Designing a minibinder against an acyl carrier protein

The target, an acyl carrier protein from unclassified Candidatus Omnitrophota: MDVQTLEKELRSIVAEITEVEPEKITLEANFVEDLGMDSMMALEVLASVEKKYNLKIPEDYLMKVTNLSNLVEIAKKFLKEK

The starting binder, 84 residues long: SEEEEKEAMKRFIRDLVKLLLKKADRLLKKKVSDDVKETLREFKEILREIEGIVDGIKEKKELLEILKVLRKIVRYAEEEDKNQ

Computed backbone of the complex, before any changes:
């Protein structure tokens, strides 16, 4: 799967859970500060990513998921290690 | 820094506990089985215990274990919400 497809799919997951317009979910927009993501939404995003790609992402990475760019990098890491 | 990360984890945990307590209360008002009600009440007890101790936790590994417990509670609550 290429990075552009992964980014698009992850943006869609974030948009669905936060109910934010996809256009506002830029690579650098902060999930909490800019998009209003709360802690439950953050876990829902992580769970959706795990389910969609059949991944297990350790809790260590939860605090690192701060924007779409970081989410893409984390998903790439665990897809490669699969 | 590690101290800033631990403080961020504590804030995340406190926020999540508050959200989960509210969700558990909403689910308890719905028509759910007695087994589900008992499980939700047990989760509320765990959440209140976490709320009471989280600020005093010194080690990141203990905060990570709390997050593992909270992830399981979130998964259970989301599954029960979908069954409504």
């Amino acid at each position: 799967m290429d990075v552009q497809t992964l980014e698009k799919e992850l943006r869609s997951i974030v948009a669905e859970i936060t109910e934010v317009e996809p256009e506002k979910i830029t690579l650098e927009a902060n999930f909490v500060e800019d998009l209003g993501m709360d802690s439950m939404m953050a876990l829902e995003v992580l769970a959706s990513v795990e389910k969609k790609y059949n991944l297990k992402i350790p809790e260590d990475y939860l605090m690192k998921v701060t924007n779409l760019s970081n989410l893409v990098e984390i998903a790439k890491k665990f897809l490669k290690e699969k | 820094s590690e101290e800033e990360e631990k403080e961020a984890m504590k804030r995340f945990i406190r926020d999540l506990v508050k959200l989960l307590l509210k969700k558990a209360d909403r689910l308890l008002k719905k028509k759910v089985s007695d087994d589900v009600k008992e499980t939700l009440r047990e989760f509320k007890e765990i959440l209140r215990e976490i709320e009471g101790i989280v600020d005093g936790i010194k080690e990141k590994k203990e905060l990570l274990e709390i997050l593992k417990v909270l992830r399981k509670i979130v998964r259970y609550a989301e599954e029960e919400d979908k069954n409504q």

The site is mostly helical. Target M40, A42, L43, L46, A47, L62 and M63 form a nonpolar patch beside S39, bordered by acidic D38, E44, E50, E59 and D60 and basic K51. The binder's first helix lies against target S39, M40 and M63, while its third runs past target E44, E50 and E59.

All structures and effects on binding here are computed, not measured. Each variant changes the best binder so far, called the incumbent, and its changes carry forward only if it does better.

M9L+R75M on the target: probably a wash. Binder L9 rests against target M63 as the methionine does. Binder position 75 trades a salt bridge with target E50 for nonpolar contact with target A47, so that bridge appears replaceable.

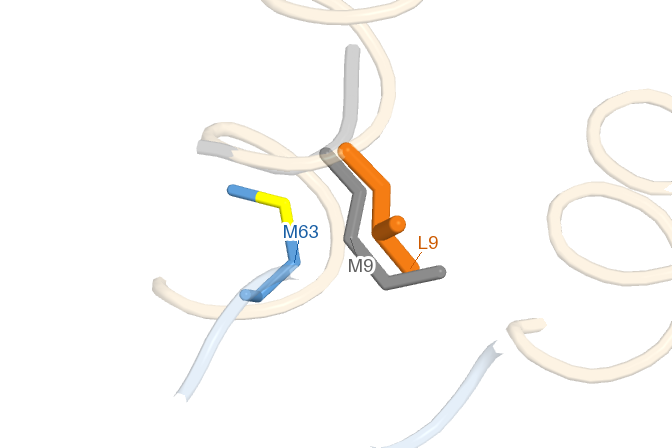
M9L beside target M63, with the old side chain gray, the new one orange and the target blue. Throughout, dashed lines are the polar contacts of just the one model drawn; a bond that most other predictions lack is treated as absent in the text.

With L19Q+K68F introduced, predicted affinity falls. Binder Q19 keeps target M40 but exchanges contact with D38 for a hydrogen bond to S39. Binder F68 still touches target E59, though without a complementary charge, and binder K23 leaves target M40. Either change could be responsible.

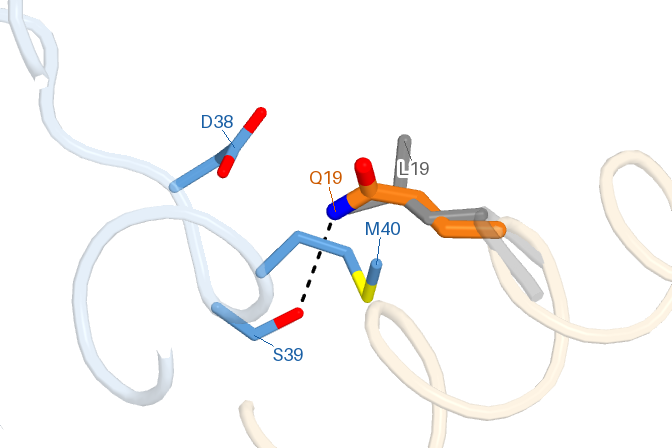
L19Q with target D38, S39 and M40.

The K68Y+E78R variant is predicted to bind no differently. Binder Y68 stays against target E59, while R78 turns a like-charge encounter with target E44 into a salt bridge. That looks favorable, but losing the positive charge at position 68 may offset it.

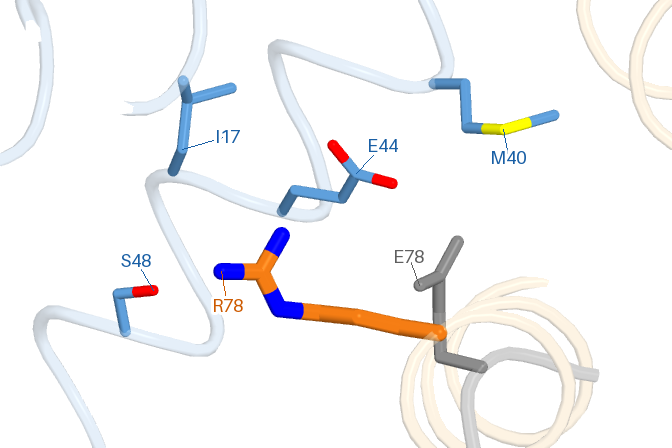
E78R with target I17, M40, E44 and S48.

L16A+R71K yields a tighter binder in the model and becomes the incumbent. Binder A16 only grazes target S39 and L43, giving up leucine's packing and backbone hydrogen bond. Binder K71 keeps the salt bridges to target E50 and E59, loses the hydrogen bond to the I57 backbone, and lies against L46 and E50 instead of L43 and E59.

Elsewhere, the backbone of binder F12 now hydrogen-bonds to target S39, binder V74 reaches target E44, and binder E79 pairs with target K51. Smaller side chains may let the helices settle differently, though neither change can be credited alone.

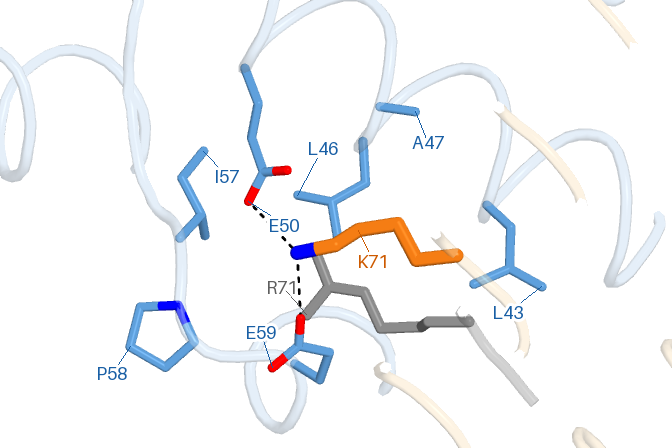
R71K with target L43, L46, E50, I57 and E59.

Here's the takeaway for F12V+L64F: predicted binding deteriorates sharply. Binder F12 spans target S39, A42, L43, L62 and M63, whereas valine reaches only M63 and loses the backbone hydrogen bond. Binder F64 keeps leucine's contacts with target E59 and D60, making valine the likelier cause.

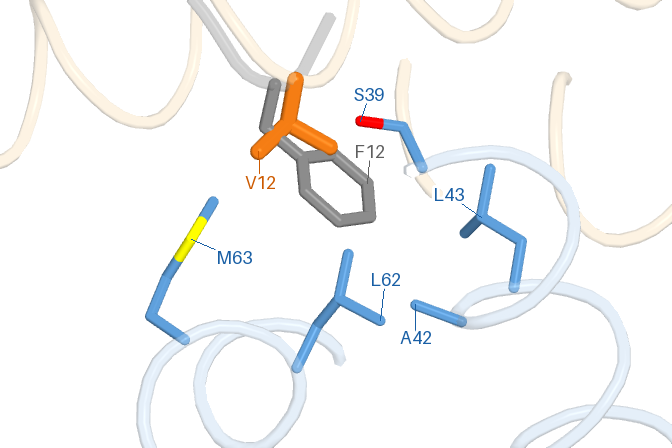
F12V with target S39, A42, L43, L62 and M63.

For F12V+K23R, predicted binding is lower. Binder V12 again touches only target M63, while R23 keeps target M40 and adds a salt bridge to E44. The repeated loss suggests that valine, short and a modest helix former, suits position 12 poorly.

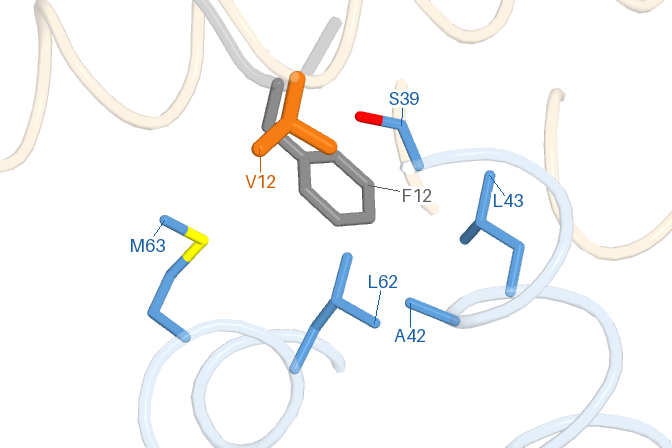
F12V among target S39, A42, L43, L62 and M63.

K71R+V74R on the target: probably a wash. Binder R71 regains its hydrogen bond to the backbone of target I57, and R74 touches target M40 and L43 instead of L43 and E44. Binder D15 engages target S39, but binder K23 and E79 lose target M40 and K51 respectively. The gains and losses may cancel.

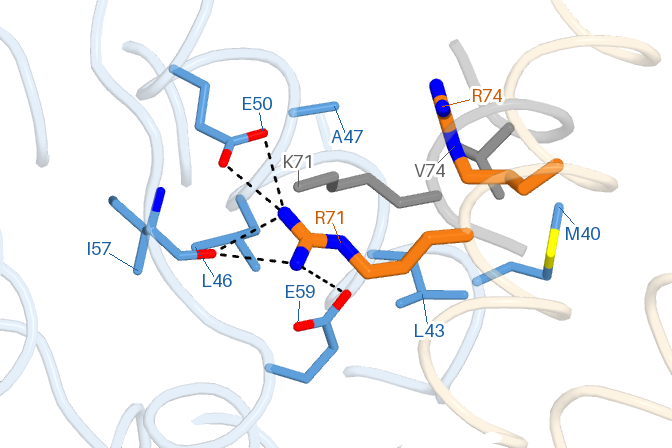
K71R+V74R with target M40, L43, E50, I57 and E59.

With L20S+E78G introduced, computed affinity holds steady. Binder S20 all but loses target M40, G78 removes the like charge near target E44, and binder D15 hydrogen-bonds to target S39. These polar gains may compensate for the lost packing.

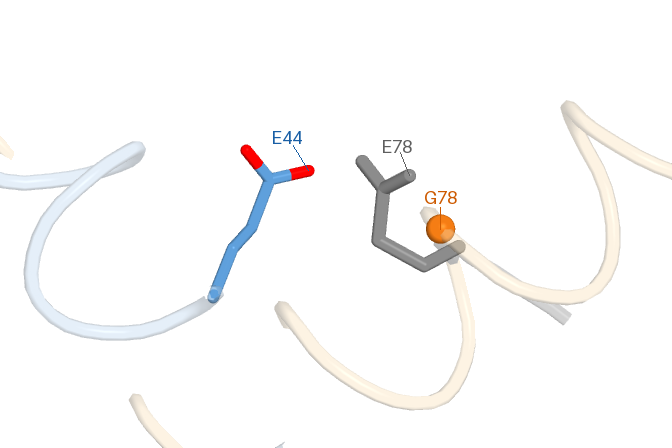
E78G beside target E44.

The D15E+E78M variant is predicted to bind better and becomes the incumbent. Where binder D15 hardly reaches target S39, the longer E15 hydrogen-bonds to its side chain and backbone and touches target D38. Binder M78 keeps contact with target E44 without the negative charge. Better reach and less repulsion are both plausible reasons, even though binder K23 leaves target M40 and binder K82 nears the like-charged target K51.

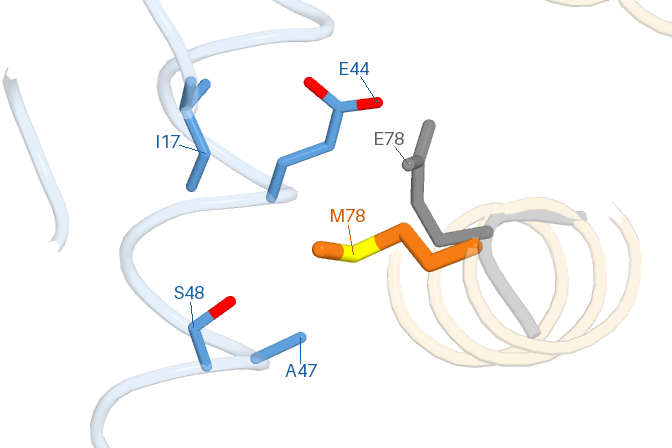
E78M with target I17, E44, A47 and S48.

L20K+L70E yields a much looser binder in the model. Binder K20 only skims target M40 and L43, and E70, like the leucine it replaces, scarcely meets L43. Binder E15 also loses target D38 and the S39 backbone. Charges in these formerly nonpolar positions may disturb how the helices sit.

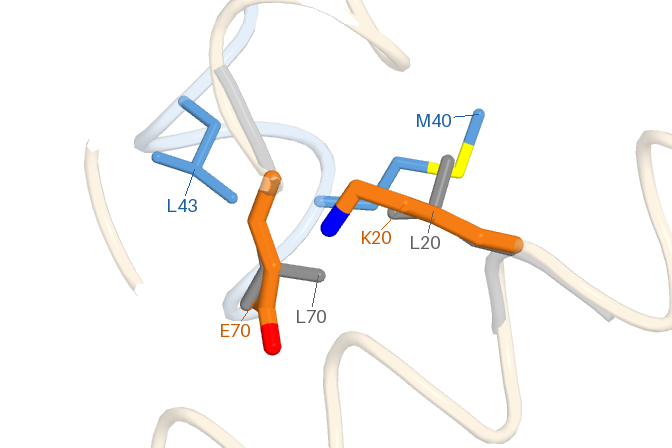
L20K+L70E with target M40 and L43.

The takeaway for K60I+L64N is that predicted binding holds steady. Binder position 60 loses its marginal contact with target D60, and N64 largely withdraws from target E59 and D60. This edge of the interface seems to contribute little.

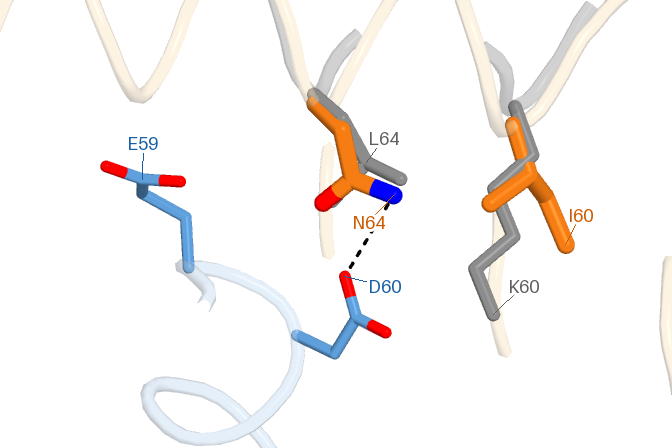
K60I+L64N with target E59 and D60.

For L20K+E79D, predicted binding is far lower. Binder K20 still touches target M40 and D79 still pairs with target K51, so the contacts at the changed positions explain little. Both L20K variants fare badly and separate binder E15 from target D38. Since a variant with serine there is tolerated, lysine's charge or length may matter more than the loss of leucine.

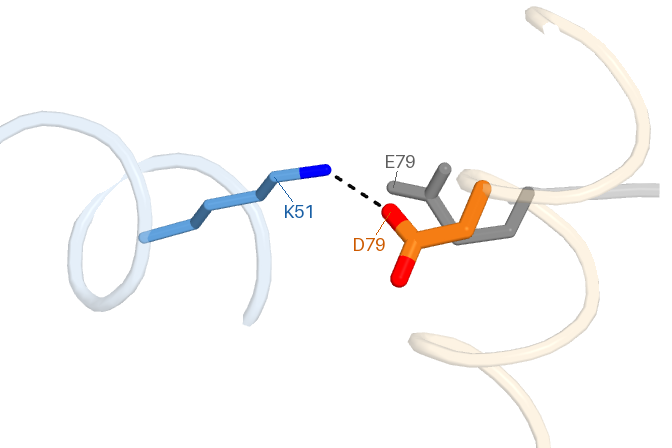
E79D beside target K51.

K68L+K71R on the target: a probable impairment. Binder L68 still touches target E59, and R71 keeps its salt bridges while adding the hydrogen bond to the backbone of target I57. The contacts show no clear cause. Removing lysine beside an acid may hurt, although the earlier variant with K68Y holds level.

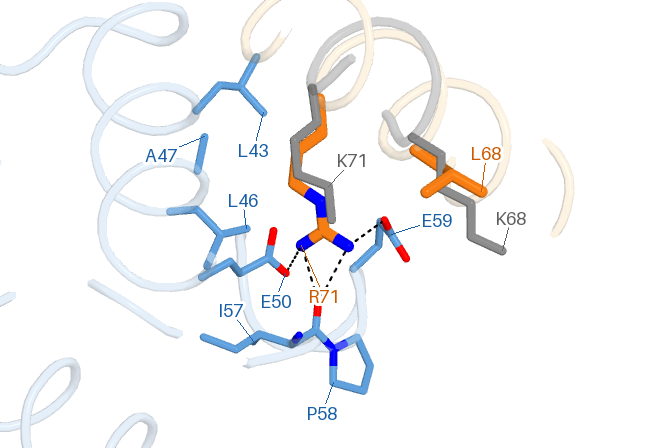
K68L+K71R with target L46, E50, I57 and E59.

With A16G+K60Q introduced, predicted affinity stays about the same. Binder G16 only brushes target S39, and Q60 has no stable target contact, while binder K23 and L70 pick up target M40 and L43 respectively. Neither replaced side chain has much contact to lose.

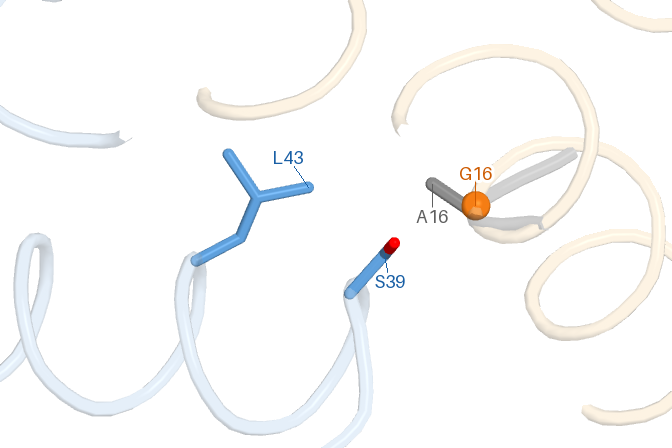
A16G with target S39 and L43.

The F12S+K60R variant is expected to bind no differently. Binder S12 loses all of phenylalanine's packing but, unlike valine, keeps the backbone hydrogen bond to target S39. New salt bridges join binder R60 to target D60 and binder K23 to target E44. These may compensate, or the ring may matter less than its contacts suggest.

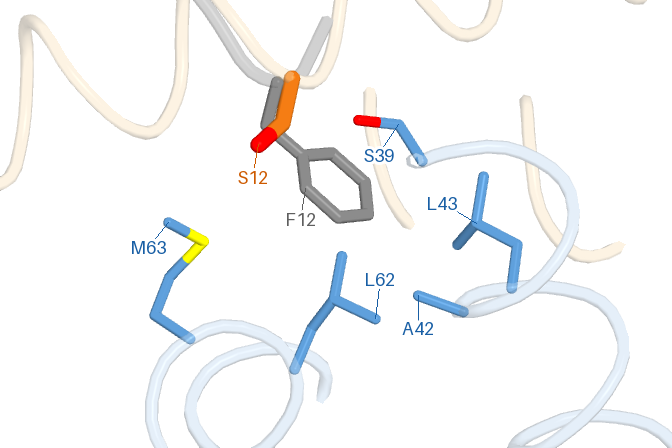
F12S with target S39, A42, L43, L62 and M63.

L67H+K71R yields a much looser binder in the prediction. Binder H67 keeps target L62 but loses E59, R71 shifts onto target L43 with its salt bridges intact, and binder F12 loses target M63. Polar histidine may fit poorly here, though the arginine may share the blame.

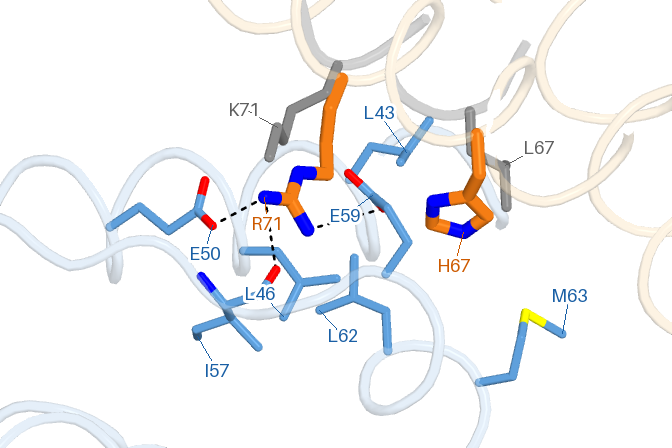
L67H+K71R with target L43, E50, E59, L62 and M63.

Here's the takeaway for F12K+L19K: modelled binding holds steady. Binder K12 retains the backbone hydrogen bond to target S39 and touches L62 and M63, presumably through its hydrocarbon stem. Binder K19 keeps leucine's contacts and adds a salt bridge to target D38, while binder K23 pairs with target E44. Charge pairs may again make up for lost packing.

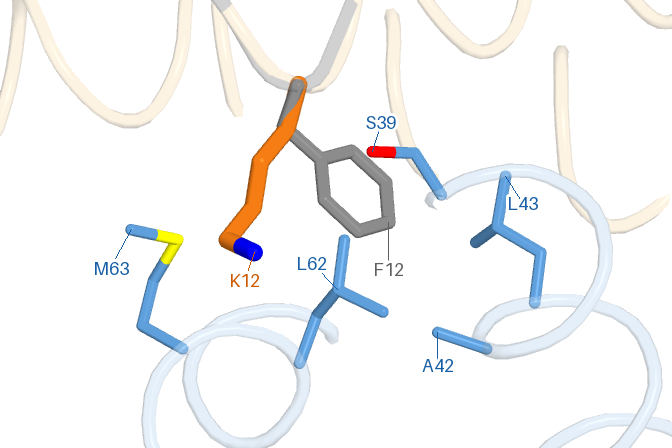
F12K with target S39, A42, L43, L62 and M63.

For L19N+R75L, predicted binding is steady. Binder N19 hydrogen-bonds to target D38 and stays against M40. Binder L75 exchanges the salt bridge to target E50 for contact with A47, just as methionine does there. Both positions seem to accept more than one kind of chemistry.

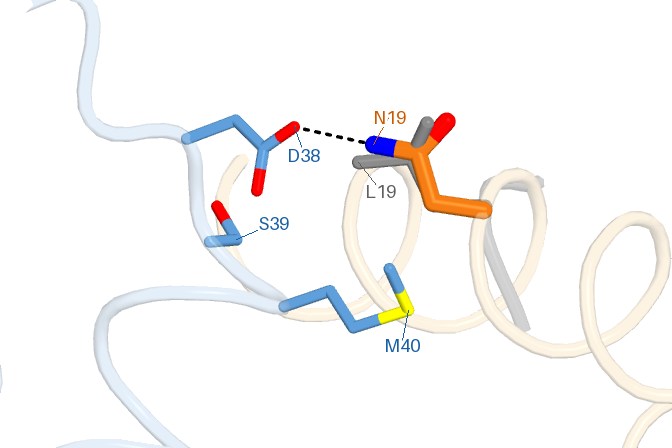
L19N with target D38, S39 and M40.

F12Y+M78R on the target: a probable impairment. Binder Y12 keeps the backbone hydrogen bond to target S39 but loses A42 and L43. Binder R78 leaves target E44 to pair with target E16, touch I17 and hydrogen-bond to S48. Binder M9 and E15 lose target M63 and D38 respectively, suggesting a shifted fit that either change could cause.

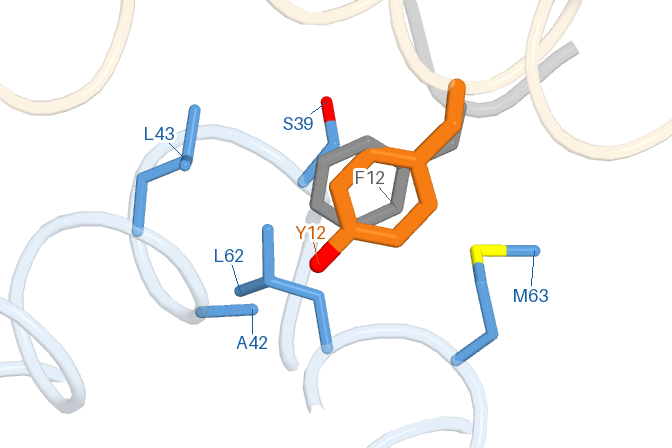
F12Y with target S39, A42, L43, L62 and M63.

The best design carries D15E+L16A+R71K+E78M. It is predicted to bind far better than the starting binder, and its interface is modelled with confidence.

Its sequence: SEEEEKEAMKRFIREAVKLLLKKADRLLKKKVSDDVKETLREFKEILREIEGIVDGIKEKKELLEILKVLKKIVRYAMEEDKNQ

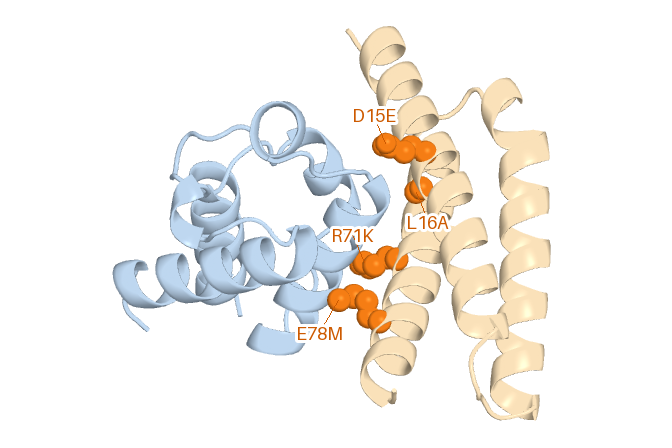
The final complex, with the target pale blue, the binder pale orange and the side chains changed from the start as orange spheres.

Against this target, the predictions favor a binder that covers the nonpolar patch and hydrogen-bonds to target S39. On the binder's first helix, that means glutamate at 15, phenylalanine at 12 with its backbone engaging S39, a small residue at 16, and leucines at 19 and 20 against target M40. Variants with serine or lysine at 12 hold level alongside new salt bridges, and position 19 can also be lysine or asparagine.

On the binder's third helix, they favor leucine at 67 against target L62, lysine at 71 bridging target E50 and E59, valine at 74 over target L43, and uncharged methionine at 78 beside target E44. Binder positions 9, 60, 64 and 75 appear to leave more freedom.

The changes to avoid are valine at binder position 12 and lysine at 20. Histidine at 67, glutamate at 70, a return to arginine at 71, nonpolar replacements for K68, and F12Y+M78R also warrant caution. Because every change comes paired with another, each preference for a single position remains an inference.